The target was a PIN domain-containing protein from Eggerthellaceae.

Target sequence: MRAFLDTNVILDYLLDSRGSFHDPAVQLMKLVASGWMEAGFSTSQATDLYYSLRKAAGDETARRCLRGLFALCELYPTPPSACVDALELPIADYEGAVQIETARANGCEFIITRNLRDFEDSSVPYIDPVGFLALFH

Starting nanobody (VHH) binder, numbered sequentially along the chain: EVQLQASGGGLVQAGGSLRLSCAASRSLLEFFSQGWYRQAPGKQRELVASILFSGTTYYPDSVKGRFAISRDNAENTVYLQMNSLKPEDTAVYYCNTYKTGEGNFWGQGTQVTVSS

The predicted pose of the binder on its target:
């Protein structure tokens, strides 16, 4: 399996202040760590992740978290065409649209996101962390 | 909102084979995945096969190598080929489909009985 991780799912994993979203994200990342599935995120997400982590926990922790993510996950290149093509998607959130086009360009079978409404018109299949775990584990 | 009709169950001797079918009332392309589950008396329902929209399949260790899930999108039908059947495979078998944001939709069960 080859999955694309939405930014919030990654933050849910890394920050235990995410309430009920944290534990499902941890369980997902255990599947990735064991090699049960491949998962990753886009080059266009890396700076957003750094910004959010720096704000929550400071620069040193943010860099440590990113280093861990790069070792654990695939880092999918966002091609220029994904940025251009995302403008034409019927998706209100442009960041979400770029994620969809990056996932498609890198052959991801589905997107894992808890923002289901934002992905409603996605051409790439999508599922929330709890829904995914319930189907397989 | 979607109706699933499972069929093909029956009585078979150990080591035998059966093929289950699950016909859907709507296109399976509208859904994230399809699966086959089984439930023996007094036990919890358990997954035996899944197939994703992409065609990627998953099997628990108890059936891996013996069972095969497949899908015919043109016929809106999911199949379970069960080979090398064991008495432990005796159960009611259910097909399902999953739609993100809406959950699971279940078919009626079909009985599979494996005699020793």
């Amino acid at each position: 399996m080859r999955a694309f991780l939405d930014t919030n799912v990654i933050l849910d994993y890394l920050l235990d202040s995410r309430g009920s979203f944290h534990d499902p994200a941890v369980q997902l990342m255990k599947l990735v760590a064991s090699g049960w599935m491949e998962a990753g995120f886009s080059t266009s997400q890396a700076t957003d992740l750094y910004y959010s982590l720096r704000k929550a926990a400071g620069d040193e922790t943010a860099r440590r978290c990113l280093r861990g993510l790069f070792a654990l996950c695939e880092l999918y290149p966002t091609p220029p065409s994904a940025c251009v093509d995302a403008l034409e998607l019927p998706i209100a959130d442009y960041e979400g649209a770029v994620q969809i086009e990056t996932a498609r360009a890198n052959g991801c079978e589905f997107i894992i996101t808890r923002n289901l409404r934002d992905f409603e018109d996605s051409s790439v299949p999508y599922i929330d962390p709890v829904g995914f775990l319930a189907l397989f584990h | 909102e979607v109706q699933l009709q499972a069929s093909g169950g029956g009585l078979v001797q150990a080591g035998g084979s059966l093929r289950l079918s699950c016909a859907a009332s709507r296109s399976l392309l509208e859904f994230f995945s399809q699966g086959w589950y089984r439930q023996a008396p007094g036990k919890q329902r358990e997954l035996v096969a899944s197939i994703l929209f992409s065609g990627t399949t998953y099997y628990p260790d108890s059936v891996k190598g013996r069972f095969a899930i497949s899908r015919d999108n043109a016929e809106n039908t999911v199949y379970l080929q069960m080979n090398s059947l064991k008495p432990e495979d005796t159960a009611v078998y259910y097909c399902n489909t999953y739609k993100t944001g809406e959950g699971n939709f279940w078919g009626q069960g079909t009985q599979v009985t494996v005699s020793s």

Every structure and binding outcome described here was computationally predicted, not measured.

The first mutant combined p.Ser50Lys and p.Phe53Arg in the binder's CDR2, and it gave a predicted gain in binding. Ser50 had only grazed target Phe136, whereas the longer Lys50 lay against target Leu135 and hydrogen-bonded to its backbone. Arg53 preserved the phenylalanine's contact with target Pro125 and added a hydrogen bond to the backbone of target Ser123. Binder framework residue Leu47 also came to rest on target Phe136. Long side chains able to donate hydrogen bonds seemed to suit these sites, although neither mutation could be credited separately. Both were carried forward into the parent sequence, the best design so far.

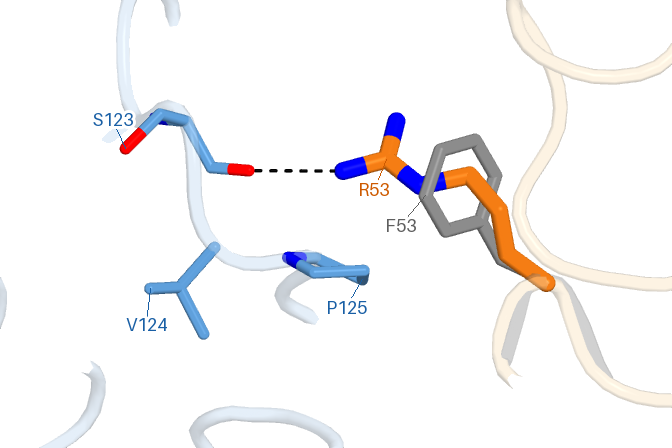
The p.Phe53Arg mutation beside target Ser123, Val124 and Pro125, with the old side chain in gray, the new one in orange and target residues in blue. Dashes in these pictures mark polar contacts in a single prediction; the text counts only contacts that most of the models share.

In CDR1, p.Ser33Pro was predicted to weaken binding greatly. Ser33 had made only marginal contact with target Leu135, and the mutant could not be placed reliably on the target. Proline restricts the backbone and lacks an amide hydrogen, so it may have distorted the loop. The parent sequence was kept.

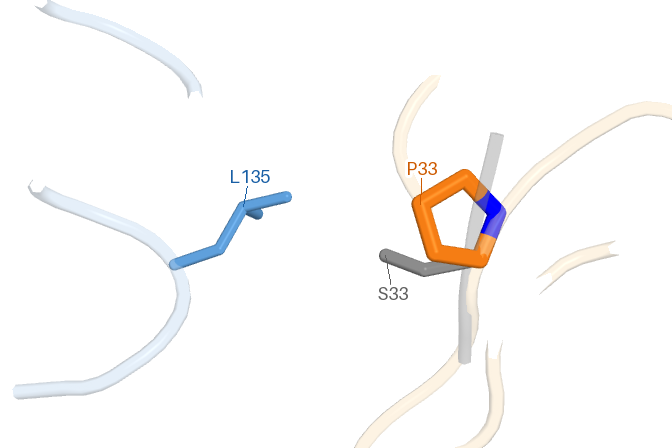
The p.Ser33Pro mutant overlaid on the parent's pose, near target Leu135.

Pairing p.Ser54Ala in CDR2 with p.Tyr98Arg in CDR3 produced a large predicted loss. In the parent sequence, Ser54 touched and hydrogen-bonded to target Glu109, while Tyr98 rested on target Ile127 and Leu135. No dependable complex emerged for the mutant, which was dropped. Alanine removed a hydrogen-bonding hydroxyl and arginine brought charge to a hydrophobic patch, so either could have been responsible.

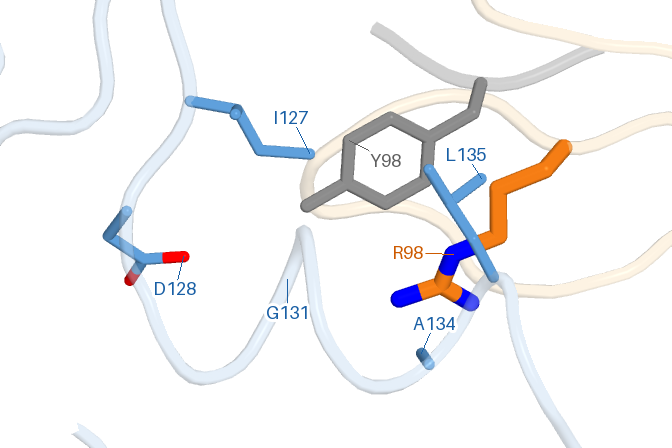
The p.Tyr98Arg mutation with target Ile127, Asp128, Gly131, Ala134 and Leu135.

The next mutant carried p.Phe32Trp in CDR1 and p.Tyr58Trp in CDR2, and was predicted to diminish binding sharply. Phe32 had nestled among target Phe110, Pro125, Tyr126, Ile127 and Leu135, and Tyr58 had lain against target Trp36 and Phe136. The mutant's binding arrangement was uncertain. A bulkier ring may have crowded either site, and neither tryptophan was retained.

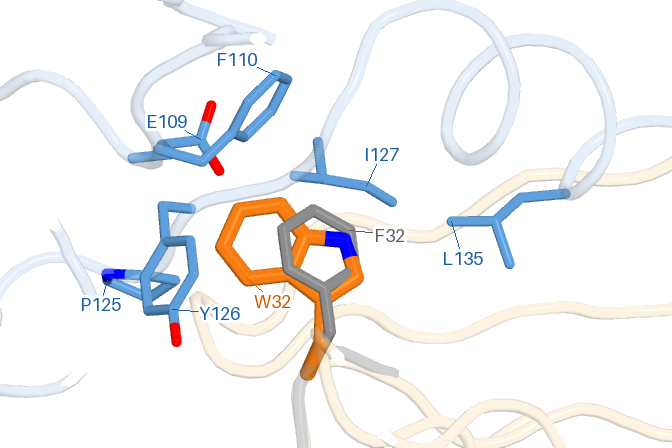
The p.Phe32Trp mutation superimposed on the parent's pose, among target Phe110, Pro125, Tyr126, Ile127 and Leu135.

Made alone, p.Phe32Ile caused a large predicted loss. Isoleucine still reached target Pro125 and Ile127, but no longer Phe110, Tyr126 or Leu135. Nearby, binder Leu52 exchanged target Met1 for Phe136, and binder Thr100 lost its packing against target Ile127. Hydrophobicity alone appeared insufficient at position 32, since a short, branched side chain could not cover the same surface as the flat ring. Phe32 stayed.

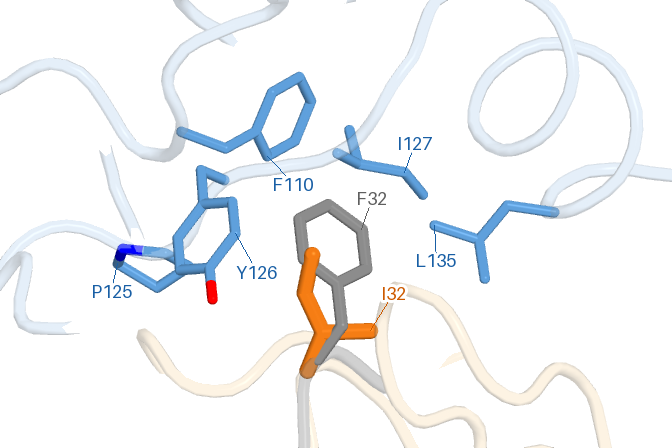
The p.Phe32Ile mutation amid target Phe110, Pro125, Tyr126, Ile127 and Leu135.

The CDR3 mutation p.Tyr98Phe was predicted to weaken binding. With its hydroxyl gone, the ring still lay on target Ile127 and Leu135, although binder Thr100 no longer packed against Ile127. The hydroxyl may have helped position the loop, but the ring's own contacts did not explain the loss. The parent sequence kept its tyrosine.

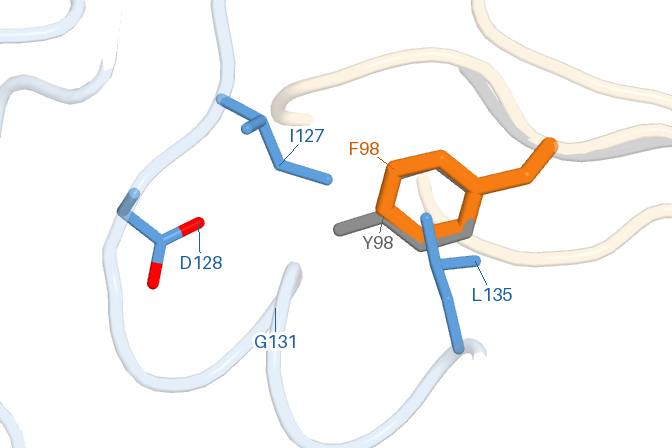
The p.Tyr98Phe mutation next to target Ile127, Asp128, Gly131 and Leu135.

With p.Thr56Arg in CDR2 came a large predicted loss. Thr56 had hydrogen-bonded to target Glu109, whereas Arg56 leaned on target Met1, and binder Leu52 lost contact with target Phe110. Placing a positive residue near a glutamate thus did not guarantee a salt bridge. The compact threonine probably fitted this spot better, and it was retained.

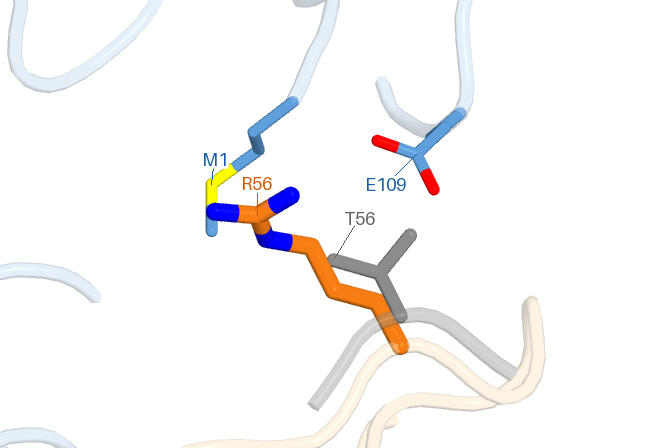
The p.Thr56Arg mutation with target Met1 and Glu109.

At another CDR2 position, p.Tyr58Asn was predicted to diminish binding severely. Tyrosine's packing against target Trp36 and Phe136 gave way to a model with no trustworthy placement of the binder. Asparagine is short and polar, and presumably offered too little surface to span these aromatic residues. The mutation was discarded.

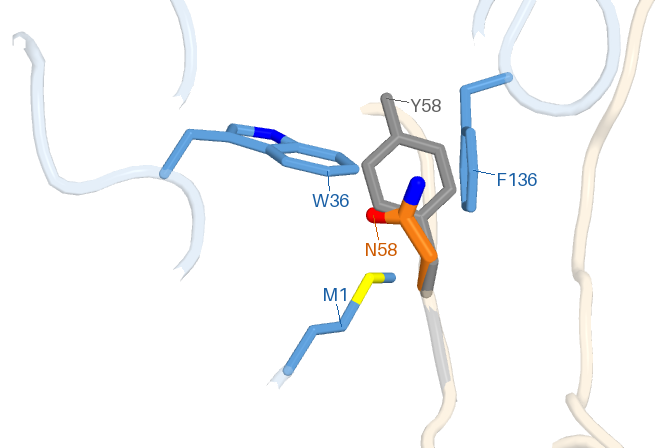
The p.Tyr58Asn mutant laid onto the parent's pose, beside target Met1, Trp36 and Phe136.

A mutant combining p.Thr56Arg with p.Tyr58Val showed a large predicted loss against the parent sequence. This time Arg56 did form a salt bridge with target Glu109, while touching both that residue and target Met1. Val58 held on to target Phe136 but fell short of Trp36. The new ion pair was evidently not enough to rescue the design, and valine's share of the loss remained unclear because p.Thr56Arg had already been harmful alone. Neither mutation was kept.

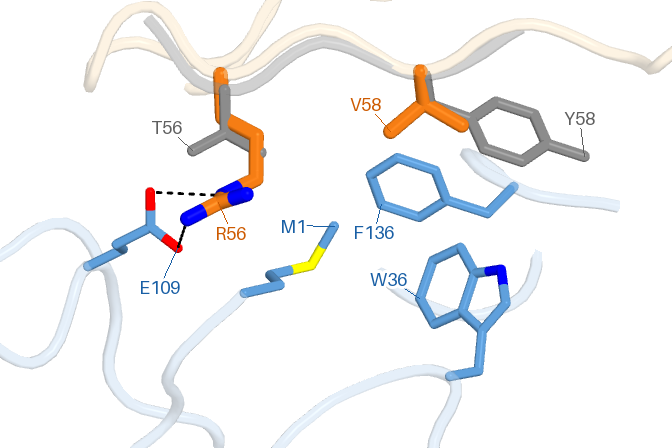
The p.Tyr58Val and p.Thr56Arg mutations with target Met1, Trp36, Glu109 and Phe136.

Back in CDR1, p.Phe32Tyr was predicted to weaken binding drastically. The only addition was a hydroxyl, yet the mutant had no well-defined position on the target. Phe32 had occupied a largely nonpolar site involving target Phe110, Ile127 and Leu135, where a hydroxyl may have lacked either room or a hydrogen-bonding partner. The parent sequence was unchanged.

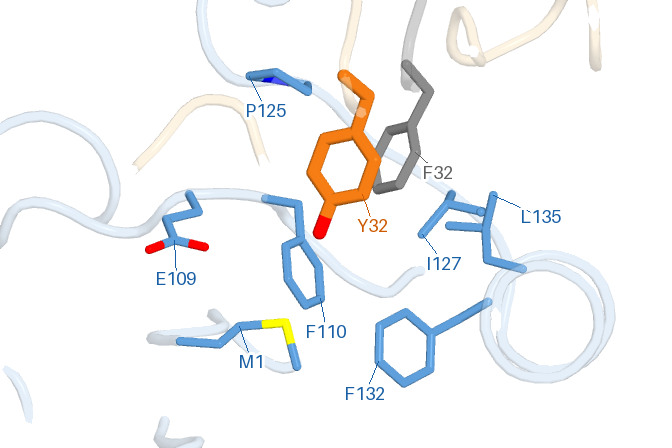
The p.Phe32Tyr mutation with target residues including Phe110, Pro125, Ile127, Phe132 and Leu135.

The CDR2 mutation p.Leu52Thr led to a large predicted loss. Leu52 had sat against target Met1 and Phe110, while the threonine mutant gave no reliable complex to inspect. A shorter, more polar side chain probably covered those hydrophobic residues poorly, and leucine remained in place.

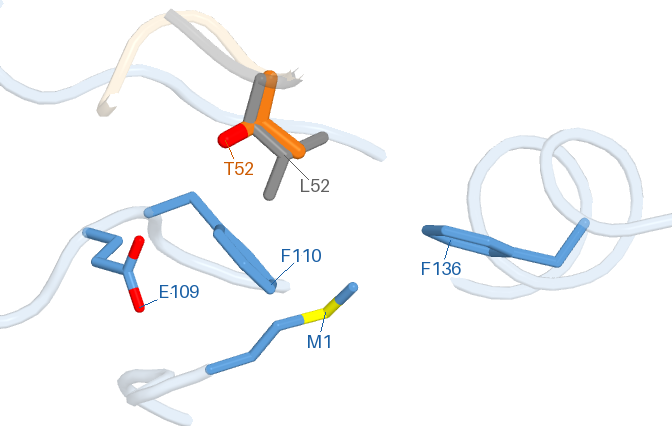
The p.Leu52Thr mutant overlaid on the parent's pose, with target Met1, Glu109, Phe110 and Phe136.

Together, p.Ser33Leu in CDR1 and p.Thr100Gln in CDR3 were predicted to diminish binding greatly. Ser33 had just brushed target Leu135, but Thr100 had fitted against target Leu116, Tyr126 and Ile127 and hydrogen-bonded to the Tyr126 backbone. The mutant's contacts could not be assigned with confidence. Leucine may have been too bulky, or glutamine too long to reproduce threonine's geometry. Both were set aside.

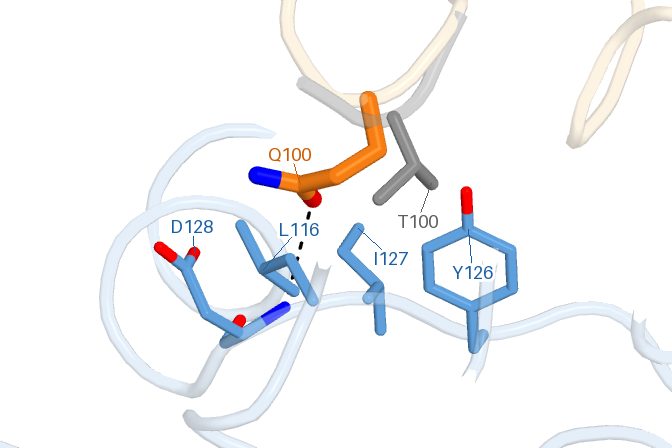
The p.Thr100Gln mutation near target Leu116, Tyr126, Ile127 and Asp128.

The CDR2 mutation p.Lys50Arg was predicted to strengthen binding. Like lysine, arginine lay along target Leu135 and hydrogen-bonded to its backbone, but it also reached target Phe136. Because the charge was unchanged, the gain plausibly came from the broad, flat guanidinium group, which can donate hydrogen bonds while packing against neighboring side chains. Arg50 became part of the parent sequence.

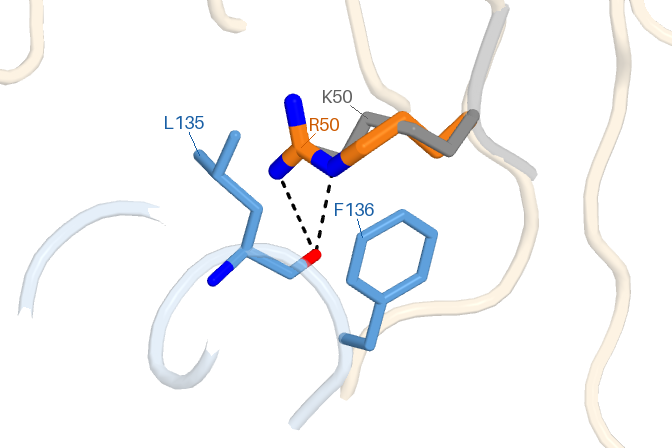
The p.Lys50Arg mutation beside target Leu135 and Phe136.

On that background, p.Ser33Ala in CDR1 yielded a predicted gain. Alanine, like serine, only skimmed target Leu135, while binder Thr56 picked up a contact with target Met1. The contacts at position 33 offered no clear explanation. A small nonpolar residue may have settled the loop without proline's constraint or leucine's bulk. This mutant became the parent sequence.

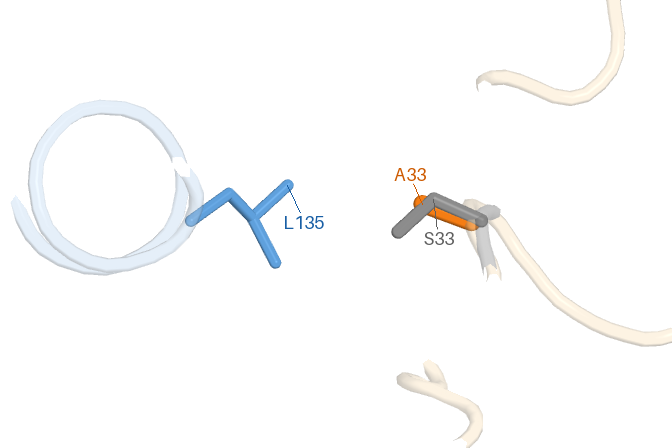
The p.Ser33Ala mutation next to target Leu135.

Introducing p.Phe32Leu along with p.Tyr58Phe resulted in a large predicted loss. Leu32 retained target Pro125 and Ile127 but gave up Phe110, Tyr126 and Leu135. Phe58 preserved the packing against target Trp36 and Phe136 and added Met1. Elsewhere, binder Leu52 and Thr56 parted from target Met1, and binder Arg53 lost its hydrogen bond to target Ser123. The resemblance to p.Phe32Ile suggested that position 32 was the problem, though the mutations were not tested apart. The pair was rejected.

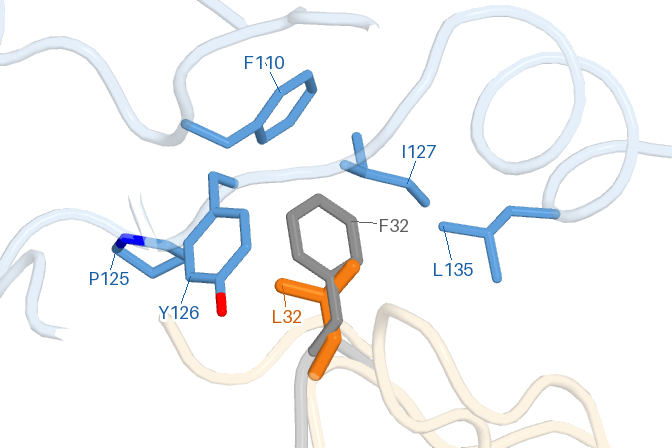
The p.Phe32Leu mutation among target Phe110, Pro125, Tyr126, Ile127 and Leu135.

The single mutation p.Tyr58Gln was predicted to weaken binding greatly. Glutamine maintained contact with target Phe136 but not with Trp36. The surrounding interface shifted as well: binder Phe32 and Leu52 now met target Phe136, binder Leu47 no longer did, and binder Thr56 lost target Met1. As with asparagine, a smaller amide side chain seemed a poor substitute for the ring, and the parent sequence stood.

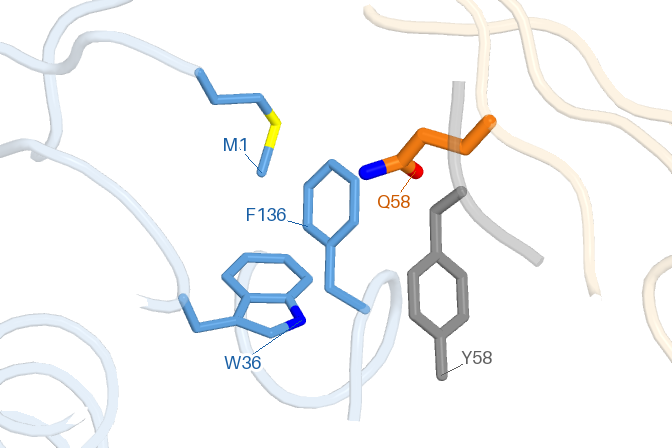
The p.Tyr58Gln mutation with target Met1, Trp36 and Phe136.

Within CDR2, p.Leu52Trp plus p.Thr56Tyr brought a large predicted loss. Trp52 kept target Met1 and spread onto Trp36, Phe132, Leu135 and Phe136, but left Phe110. Tyr56 lay against target Met1 and Trp36 without threonine's hydrogen bond to Glu109. Binder Tyr37 gained a contact with target His137, while binder Arg53 lost its bond to the backbone of target Ser123. Wider aromatic packing apparently did not compensate for the interactions it displaced, and neither mutation was carried forward.

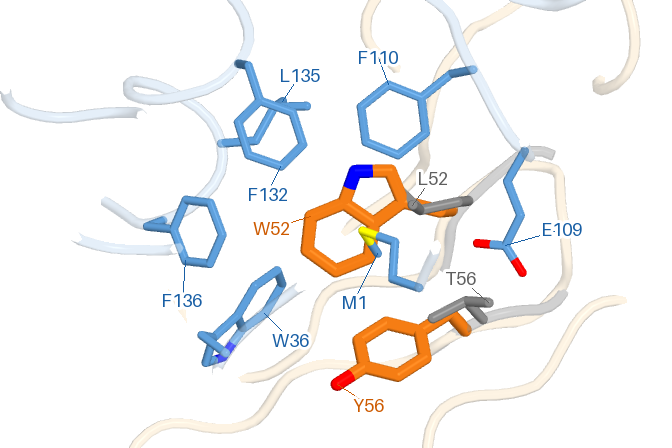
The p.Leu52Trp and p.Thr56Tyr mutations with target Met1, Trp36, Glu109, Phe110, Phe132, Leu135 and Phe136.

The mutation p.Tyr58Arg left predicted binding essentially unchanged. Arginine preserved tyrosine's contacts with target Trp36 and Phe136, added target Met1, and hydrogen-bonded to the Trp36 backbone. Its length and planar tip probably let it stand in for the ring, suggesting that reach and surface mattered more here than aromaticity. With no clear gain, the parent sequence kept Tyr58.

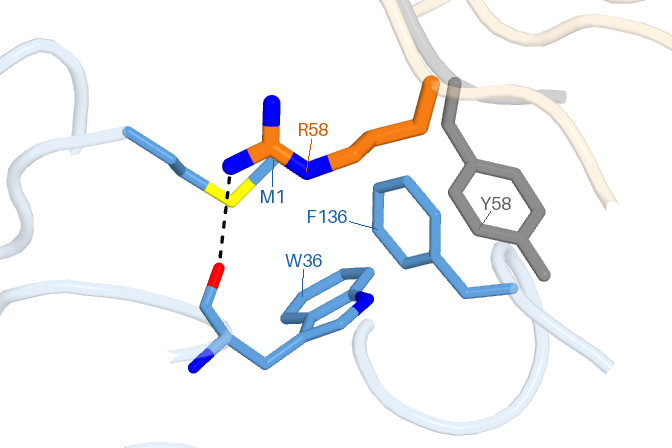
The p.Tyr58Arg mutation beside target Met1, Trp36 and Phe136.

The best design overall differed from the starting nanobody by p.Ser33Ala, p.Ser50Arg and p.Phe53Arg. Together these gave a large predicted gain in binding, with a confidently modelled interface.

Final binder sequence: EVQLQASGGGLVQAGGSLRLSCAASRSLLEFFAQGWYRQAPGKQRELVARILRSGTTYYPDSVKGRFAISRDNAENTVYLQMNSLKPEDTAVYYCNTYKTGEGNFWGQGTQVTVSS

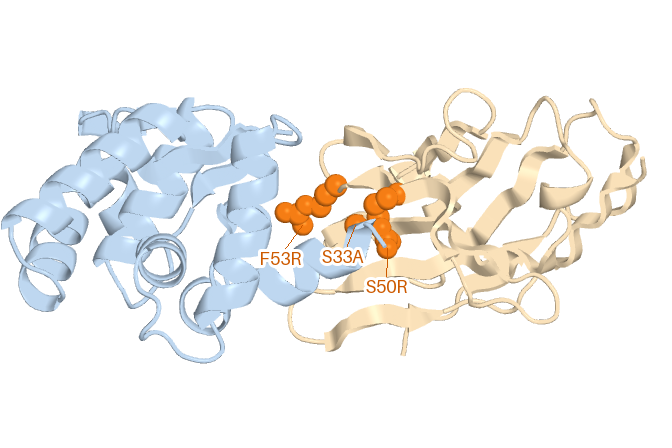
The whole final complex, with the target in pale blue, the binder in pale orange and the side chains that differ from the start as orange spheres.

For this target, the predictions favored a closely fitted hydrophobic core supported by hydrogen bonds. Binder position 32 called for phenylalanine, whose ring spanned target Phe110, Pro125, Tyr126, Ile127 and Leu135. Around it, binder Leu52 covered target Met1 and Phe110, binder Tyr98 covered target Ile127 and Leu135, and binder Leu47 met target Phe136. Position 58 suited a side chain long and flat enough to engage both target Trp36 and Phe136, with tyrosine and arginine serving about equally.

Among the polar contacts, the favored design used arginines at binder positions 50 and 53 to reach the target backbone at Leu135 and Ser123, although Arg53 was never tested alone. It kept small hydroxyl-bearing residues at binder positions 54 and 56, facing target Glu109, and at position 100, facing the backbone of target Tyr126. The evidence for Ser54 and Thr100 came only from their contacts and from paired mutations. At binder position 33, alanine was preferred.

The predictions argued against proline at binder position 33, an aliphatic residue or an added hydroxyl at 32, a short polar residue at 52, bulky residues at 56, amide side chains at 58, and removal of the hydroxyl at 98. They favored adding contacts while leaving the existing packing and hydrogen bonds intact.